# Side-chain changes at the interface of a minibinder with a Thermomonosporaceae ATP-binding protein

Target (an ATP-binding protein from Thermomonosporaceae, possibly a single domain): MGVKAANSGELHMACLAAGTVPGMVRALVEFRLVEWGLAKVADNVLLICGELVTNAVQIARDREIRVRFTREAGAVVLAVWDPSDQMPVVSPVAELTLDDVVPDARALDDGYDDGTGGWGLPLVQALSSECGVRKTEPSGKWVWAAVAC

Starting design (a 93-residue minibinder): EIVKYDVSSIEEFIEKIKEYIKDVTGKDVDLELKEYDEDSEDFDEDEVLKLSVSDGSIKDVNIASFTDEDGNENYALSFETDDGKPYYAIAYV

Folding the sequences together gives this model.
């Protein structure tokens, strides 16, 4: 169905990754949602946006990233490109136990691995109707999420 | 809050941003626009832009290209002052 994605109101953004970029992308995505009359899904889309863009900025510091935000029949799709081949993983982190007594237990080992750079996007999976990763050539990937509307 | 400009070029946008920075900080800064060119990568997409700033009172200066609703290329910019407050601007060309 999503044949009409290119240049028909699509947001496509490109920049170097920096600390202010998540806020910039949030603002642009929010403007586009208002223009599309999709305020009812804005909270979920903007939360997903923050996760995707922040992860890309963390991976690709000072390198190119790109954002695409498209409207399809019945959904919006947000995708963030970064130049890293490192793939995201879902981590059932939050096994918080004793946050007040022992400060040593940064016990997020399930999602963390020095050899592989473990990281996950549990909020994106929880809030999206569908999400995934698409590799690009010669390197890099799009991490994307769709939100039904 | 995002400040919006109508400009005829990215160079005019950068001049507007120098004025904005002066309004906020009281300081004259020099901004230099450069093309970002990654080694080894073959891109047929738009080039990514980089701004260099001459004054340490401004940090995290970043410029982005983006498409408006009609598919035209426009620009967004952010900067952060020493106190950590972010500022954002958009240029319609």
């Amino acid at each position: 169905m999503g044949v009409k994605a290119a240049n028909s109101g699509e947001l496509h953004m490109a920049c170097l990754a920096a600390g202010t970029v998540p806020g910039m992308v949030r603002a642009l995505v929010e403007f586009r949602l208002v223009e599309w009359g999709l305020a009812k899904v804005a909270d979920n889309v903007l939360l997903i946006c923050g996760e995707l863009v922040t992860n890309a900025v963390q991976i690709a510091r000072d390198r190119e990233i790109r954002v695409r935000f498209t409207r399809e029949a019945g959904a919006v799709v947000l995708a963030v490109w970064d130049p890293s081949d490192q793939m995201p993983v879902v981590s059932p982190v939050a096994e918080l136990t004793l946050d007040d007594v022992v400060p040593d237990a940064r016990a997020l080992d399930d999602g963390y691995d020095d050899g592989t750079g473990g990281w996950g996007l549990p909020l994106v999976q929880a809030l999206s109707s569908e999400c995934g990763v698409r590799k690009t050539e010669p390197s890099g990937k799009w991490v994307w999420a769709a939100v039904a509307c | 809050e995002i400040v919006k400009y109508d400009v005829s070029s990215i160079e005019e946008f950068i001049e507007k941003i120098k004025e904005y920075i002066k309004d906020v900080t009281g300081k004259d800064v020099d901004l230099e626009l450069k093309e970002y060119d990654e080694d080894s990568e073959d891109f047929d997409e738009d080039e990514v832009l980089k701004l260099s700033v001459s004054d340490g009172s401004i940090k995290d200066v970043n410029i982005a290209s983006f498409t408006d609703e009609d598919g035209n290329e426009n620009y967004a910019l952010s900067f952060e002052t020493d106190d950590g407050k972010p500022y954002y601007a958009i240029a319609y060309v």

The target site comprises a strand from Leu11 to Leu16, a helical face running from Thr20 to Trp36, and a patch that includes Glu64, Arg66, Trp81 and Trp142. All structures are models, and every effect on binding is calculated from them rather than measured. Each mutant changes the binder and is compared with the reference, the best design up to that point.

## The loops and the central strand

Asp46Leu is predicted to be advantageous and becomes the reference. This loop position keeps its backbone hydrogen bond to target Arg66, and the leucine also packs against target His12 and Met13. The gain probably comes from covering that surface with a nonpolar side chain, which suits it better than a short carboxylate.

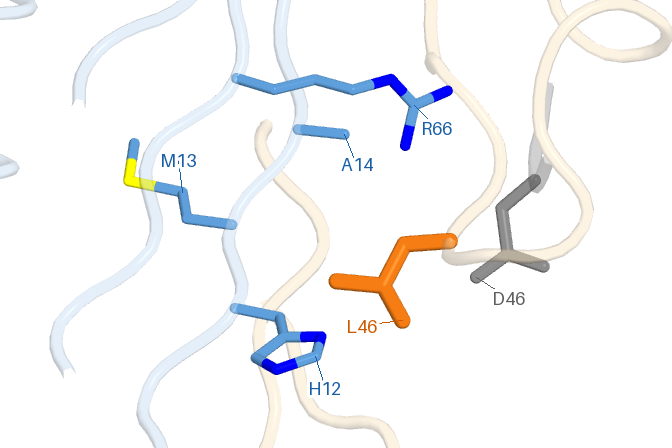
Asp46Leu near target His12, Met13 and Arg66, with the old side chain in gray, the new one in orange and target residues in blue. Throughout, dashed lines are the polar contacts of just the one model drawn; the text counts only contacts that most of the models share.

Phe66Lys is strongly disfavored by the calculation and is dropped. On the binder's fourth strand, central to the interface, Phe66 rests against target Leu11, Met13 and Leu28. With lysine there, the model finds no reliable binding arrangement, plausibly because a charge is costly to bury among these hydrophobic residues.

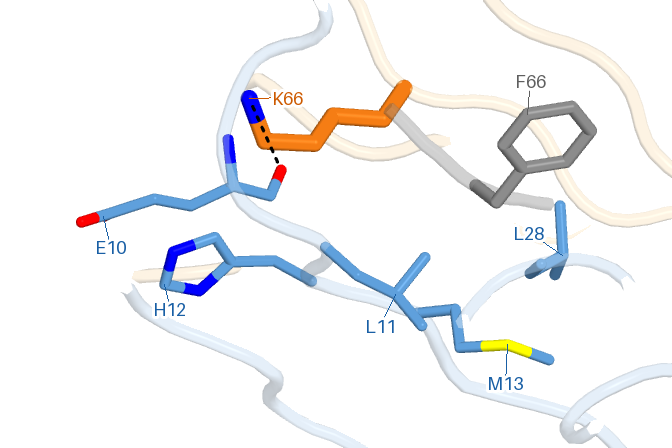
Phe66Lys beside target Leu11, Met13 and Leu28.

Asp60Gly is predicted to be tolerated, and the reference stands. The loop aspartate forms a salt bridge with target Arg61, whereas glycine only grazes target Thr20. The ion pair seems to add little, as is common where water competes for the charges.

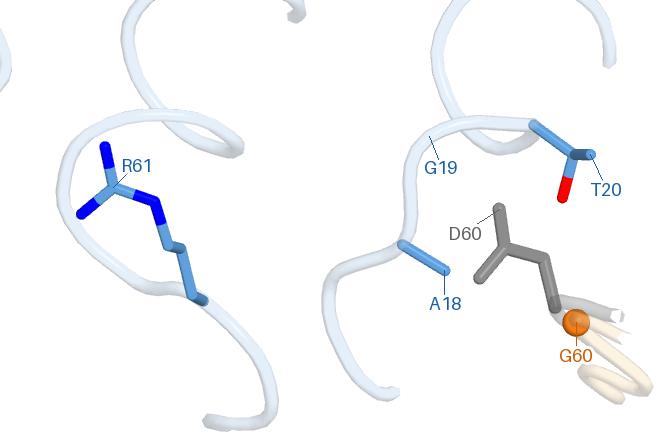
Asp60Gly near target Thr20 and Arg61.

The pair Ser40Tyr and Glu41Ser outperforms the reference in silico, and both changes are carried forward. Neither original loop residue holds a steady contact, nor does the new Ser41, but Tyr40 lies against target Trp81, Thr136, Glu137 and Pro138. The added aromatic packing is a possible explanation, although its effect cannot be separated from removal of the neighboring charge.

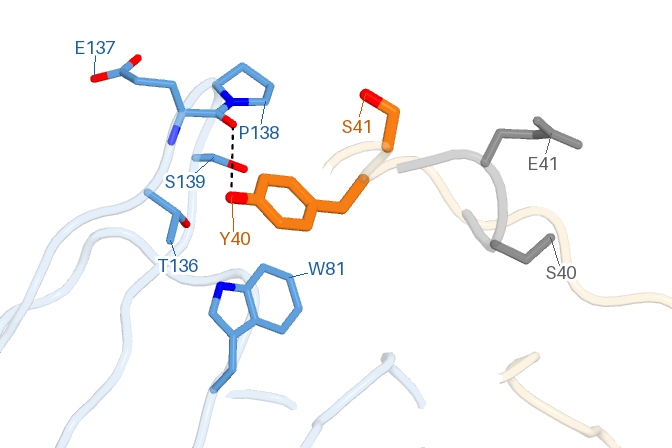
Ser40Tyr and Glu41Ser near target Trp81, Glu137 and Pro138, with the old binder superposed on the new pose.

Thr67Tyr is predicted to be damaging and is not kept. On the central strand, Thr67 hydrogen-bonds to the backbone of target Glu10 and His12, while its own backbone bonds to target His12 and Arg32. Tyrosine packs on His12 but retains only the backbone pairing with it, and binder Tyr40 loses contact with target Trp81. A short hydroxyl side chain appears to reach backbone groups that the longer ring cannot.

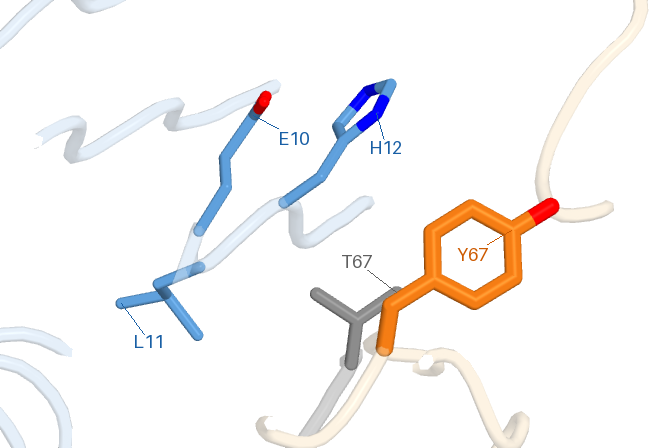
Thr67Tyr alongside target Glu10, Leu11 and His12.

## The loops facing target Glu64, Arg66 and Trp81

Combining Glu38Asp with Val48Tyr underperforms by a wide margin in silico, so neither is retained. In the reference, Glu38 forms a salt bridge with target Arg66, despite lying near the like charge of target Glu64, and Val48 packs against target Cys15, Leu16 and Glu64. Neither replacement makes a lasting contact. Binder Tyr40 and Phe43 also leave target Trp81, and Phe43 leaves target Trp142, while binder Glu69 gains a contact with target Gly9. The bulky tyrosine may displace the loop, but the shortened acid could also contribute.

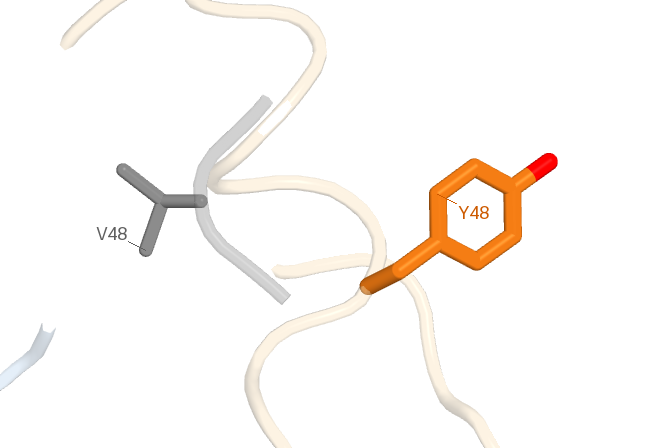
Val48Tyr, with the old binder superposed on the new pose and no target residue near enough to be drawn.

The calculation is indifferent to Glu45Asp, which is set aside. The loop glutamate has no persistent partner in this comparison, and aspartate merely brushes target His12 and Arg66. The charge is conserved and little else changes.

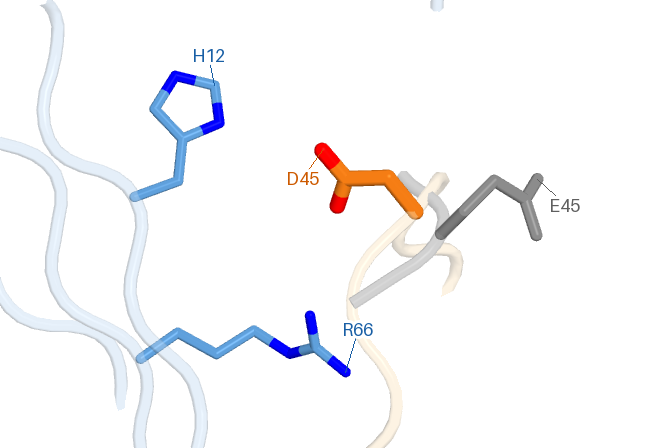
Glu45Asp near target His12 and Arg66.

Tyr40Asn together with Ala76Ile is predicted to be tolerated, leaving the reference in place. Asn40 still touches target Trp81 and trades the ring's wider packing for hydrogen bonds, one from its backbone to target Glu64 and one to the backbone of target Glu137. On the fifth strand, Ile76 reaches target Leu28 as well as the Met24 that alanine touches. However, binder Ile90 loses target Leu28, Lys4 loses target Phe31, and Tyr88 loses its bond to the backbone of target Thr20. Gains and losses may cancel, and tyrosine does not appear essential at position 40.

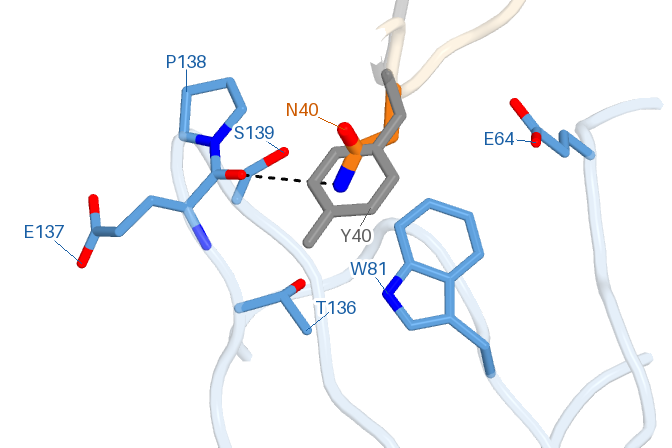
Tyr40Asn near target Glu64, Trp81 and Glu137.

## The central strand and its flanking loops

Asn62Ser with Glu69Ile is favored by the calculation, and this mutant becomes the reference. Ser62, on the central strand, preserves the hydrogen bond to the backbone of target Leu16 but gives up contact with target Ala18. In the loop beyond that strand, Glu69 bonds to target Trp36 but sits close to the like charge of target Glu35. Isoleucine instead packs against target Arg32 and Glu35.

Elsewhere, binder Ser41 gains a hydrogen bond to target Glu64, and Asp60 and Ala64 settle against target Thr20 and Met24, respectively. Binder Tyr40, Val48 and Tyr88 lose interactions with target Trp81, Cys15 and Thr20, in that order. Relief of repulsion and a closer fit around the smaller serine are both plausible, and neither change can be credited alone.

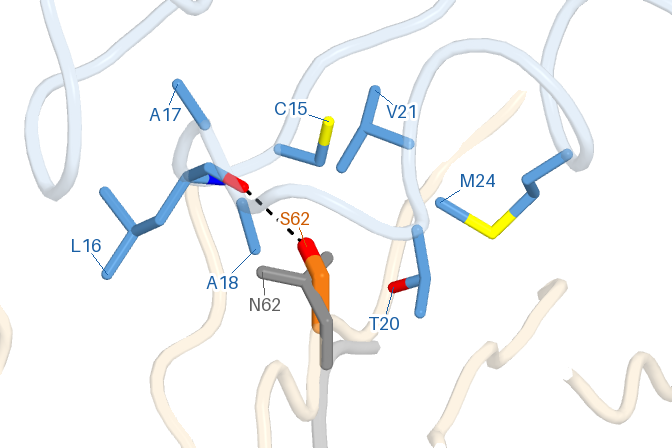
Asn62Ser near target Leu16, Ala18 and Thr20.

Glu11Asp plus Phe43Glu performs on a par with the reference in silico and is not adopted. Position 11, in the binder's first helix, has no steady target contact in either form. Glu43 gives up the packing of Phe43 against target Arg66, Trp81 and Trp142, and binder Ser41 and Glu45 lose hydrogen bonds. Binder Tyr40 now packs on target Arg66 and Trp81, which may compensate, although binder Glu38 approaches the like charge of target Glu64.

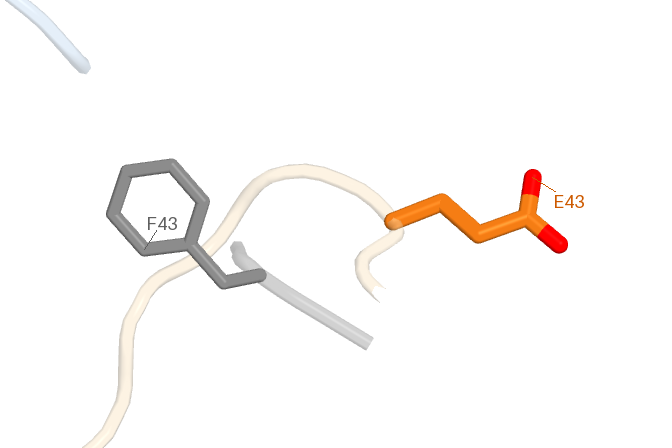
Phe43Glu, with the old binder overlaid on the new pose and no target residue within drawing range.

Ser65Thr is neutral in the calculation, so serine stays. Both residues pair through the backbone with target Ala14, a strand-to-strand bond that does not involve the side chain.

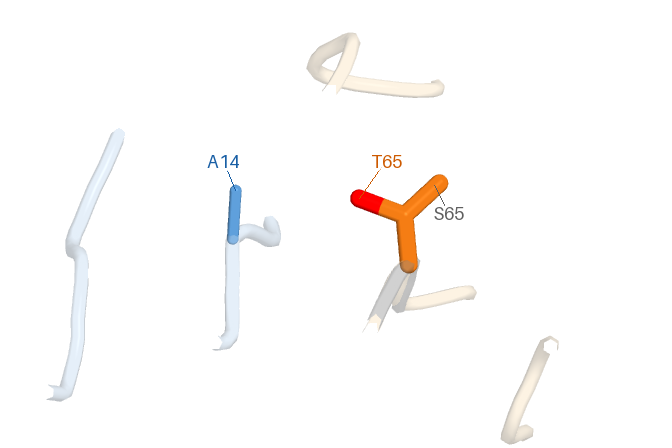
Ser65Thr opposite target Ala14.

Tyr36Phe with Lys59Ser is predicted to be tolerated and does not replace the reference. Phe36 keeps the loop's packing against target Leu16 and Glu64 but lacks the hydroxyl that bonds to the Glu64 backbone, suggesting that this bond is dispensable. Loop position 59 has no regular target partner before or after.

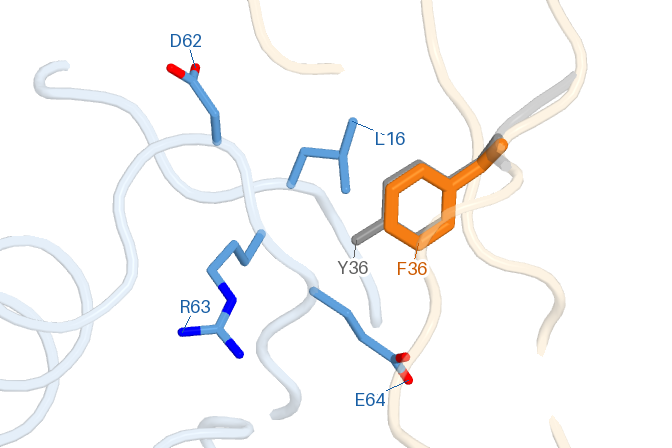
Tyr36Phe near target Leu16, Arg63 and Glu64.

## The helical face and the target strand

Lys4Phe combined with Ile69Glu makes no clear difference in silico, and the reference is retained. On the first strand, Phe4 loses the lysine's contact with target Phe31, and binder Ile2 parts from target Ala27 and Phe31. Glu69 packs on target Arg32 and Glu35 as isoleucine does, while restoring the like-charge pairing with Glu35. This cautions against attributing the earlier gain to Ile69 alone.

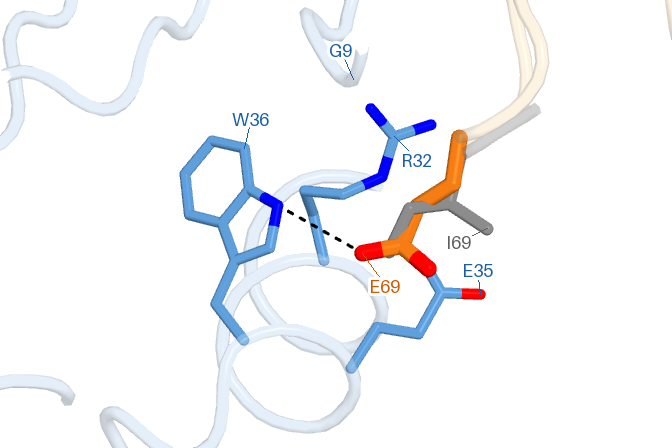
Ile69Glu near target Arg32, Glu35 and Trp36.

The calculation disfavors Leu46Tyr with Ser62Asp, and both are discarded. Tyr46 keeps target His12 and the backbone bond to target Arg66 but loses target Met13. Asp62 bonds to target Thr20 instead of the Leu16 backbone, and nearby binder Asp60 loses target Thr20 and Arg61. New packing of binder Val48 and Ala64 on target Cys15 does not make up the difference. Either a poorer fit at position 46 or the closely spaced acids at 60 and 62 could be responsible.

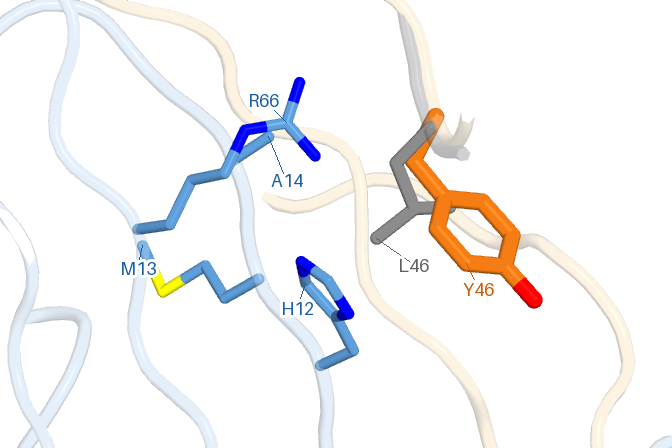
Leu46Tyr beside target His12, Met13 and Arg66.

Ile2Gln with Leu77Arg is predicted to be severely damaging and is rejected. Near the binder's N terminus, Gln2 keeps target Phe31 but loses target Ala27. Position 77, on the fifth strand, only skims target Met24 in either form. Binder Tyr36 and Ser41 lose hydrogen bonds to target Glu64, and Glu45 loses one to target Arg66. These contacts do not readily explain so large a drop. Arginine may disturb the binder's own fold, but that is conjecture.

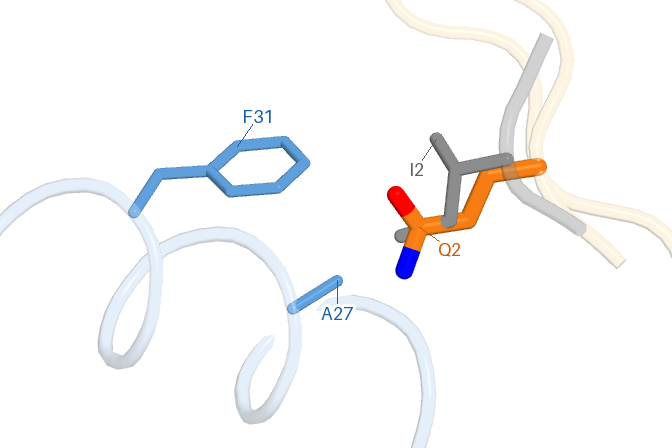
Ile2Gln near target Ala27 and Phe31.

## The resulting design

The best design carries Ser40Tyr, Glu41Ser, Asp46Leu, Asn62Ser and Glu69Ile. It far outperforms the starting design in silico, and its interface is modeled with confidence.

Final sequence: EIVKYDVSSIEEFIEKIKEYIKDVTGKDVDLELKEYDEDYSDFDELEVLKLSVSDGSIKDVSIASFTDIDGNENYALSFETDDGKPYYAIAYV

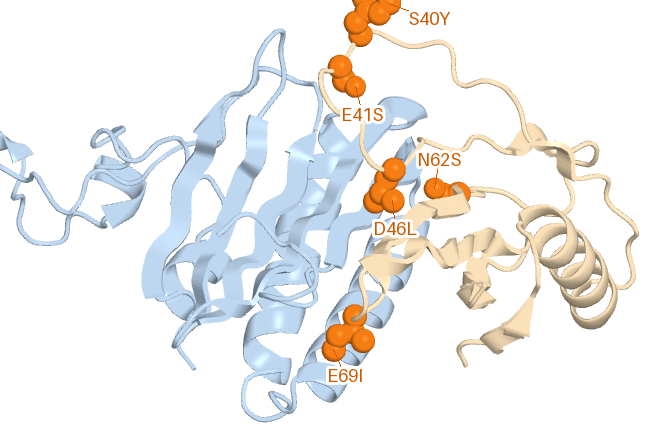
The whole final complex, with the target in pale blue, the binder in pale orange and side chains that differ from the start as orange spheres.

## What the target wants from a binder

The predictions favor a binder strand that pairs with target His12 and Ala14 through the backbones of positions 67 and 65. That strand is best served by a large hydrophobic residue at 66, against target Leu11, Met13 and Leu28, and by threonine at 67. A small, neutral hydrogen-bonding residue at 62 suits the backbone of target Leu16.

In the loops, the clearest predicted gain is leucine at 46, covering target His12 and Met13. The favored design also has a compact valine at 48 against target Leu16, and nonpolar packing from Ile2, Ala76, Tyr88 and Ile90 across the helical face. Positions 40, 43, 60 and 69 appear more permissive.

The calculations argue against a charge at 66 and a bulky ring at 67. They also disfavor Glu38Asp with Val48Tyr, Leu46Tyr with Ser62Asp, and Ile2Gln with Leu77Arg, although the responsible change in each pair remains unresolved.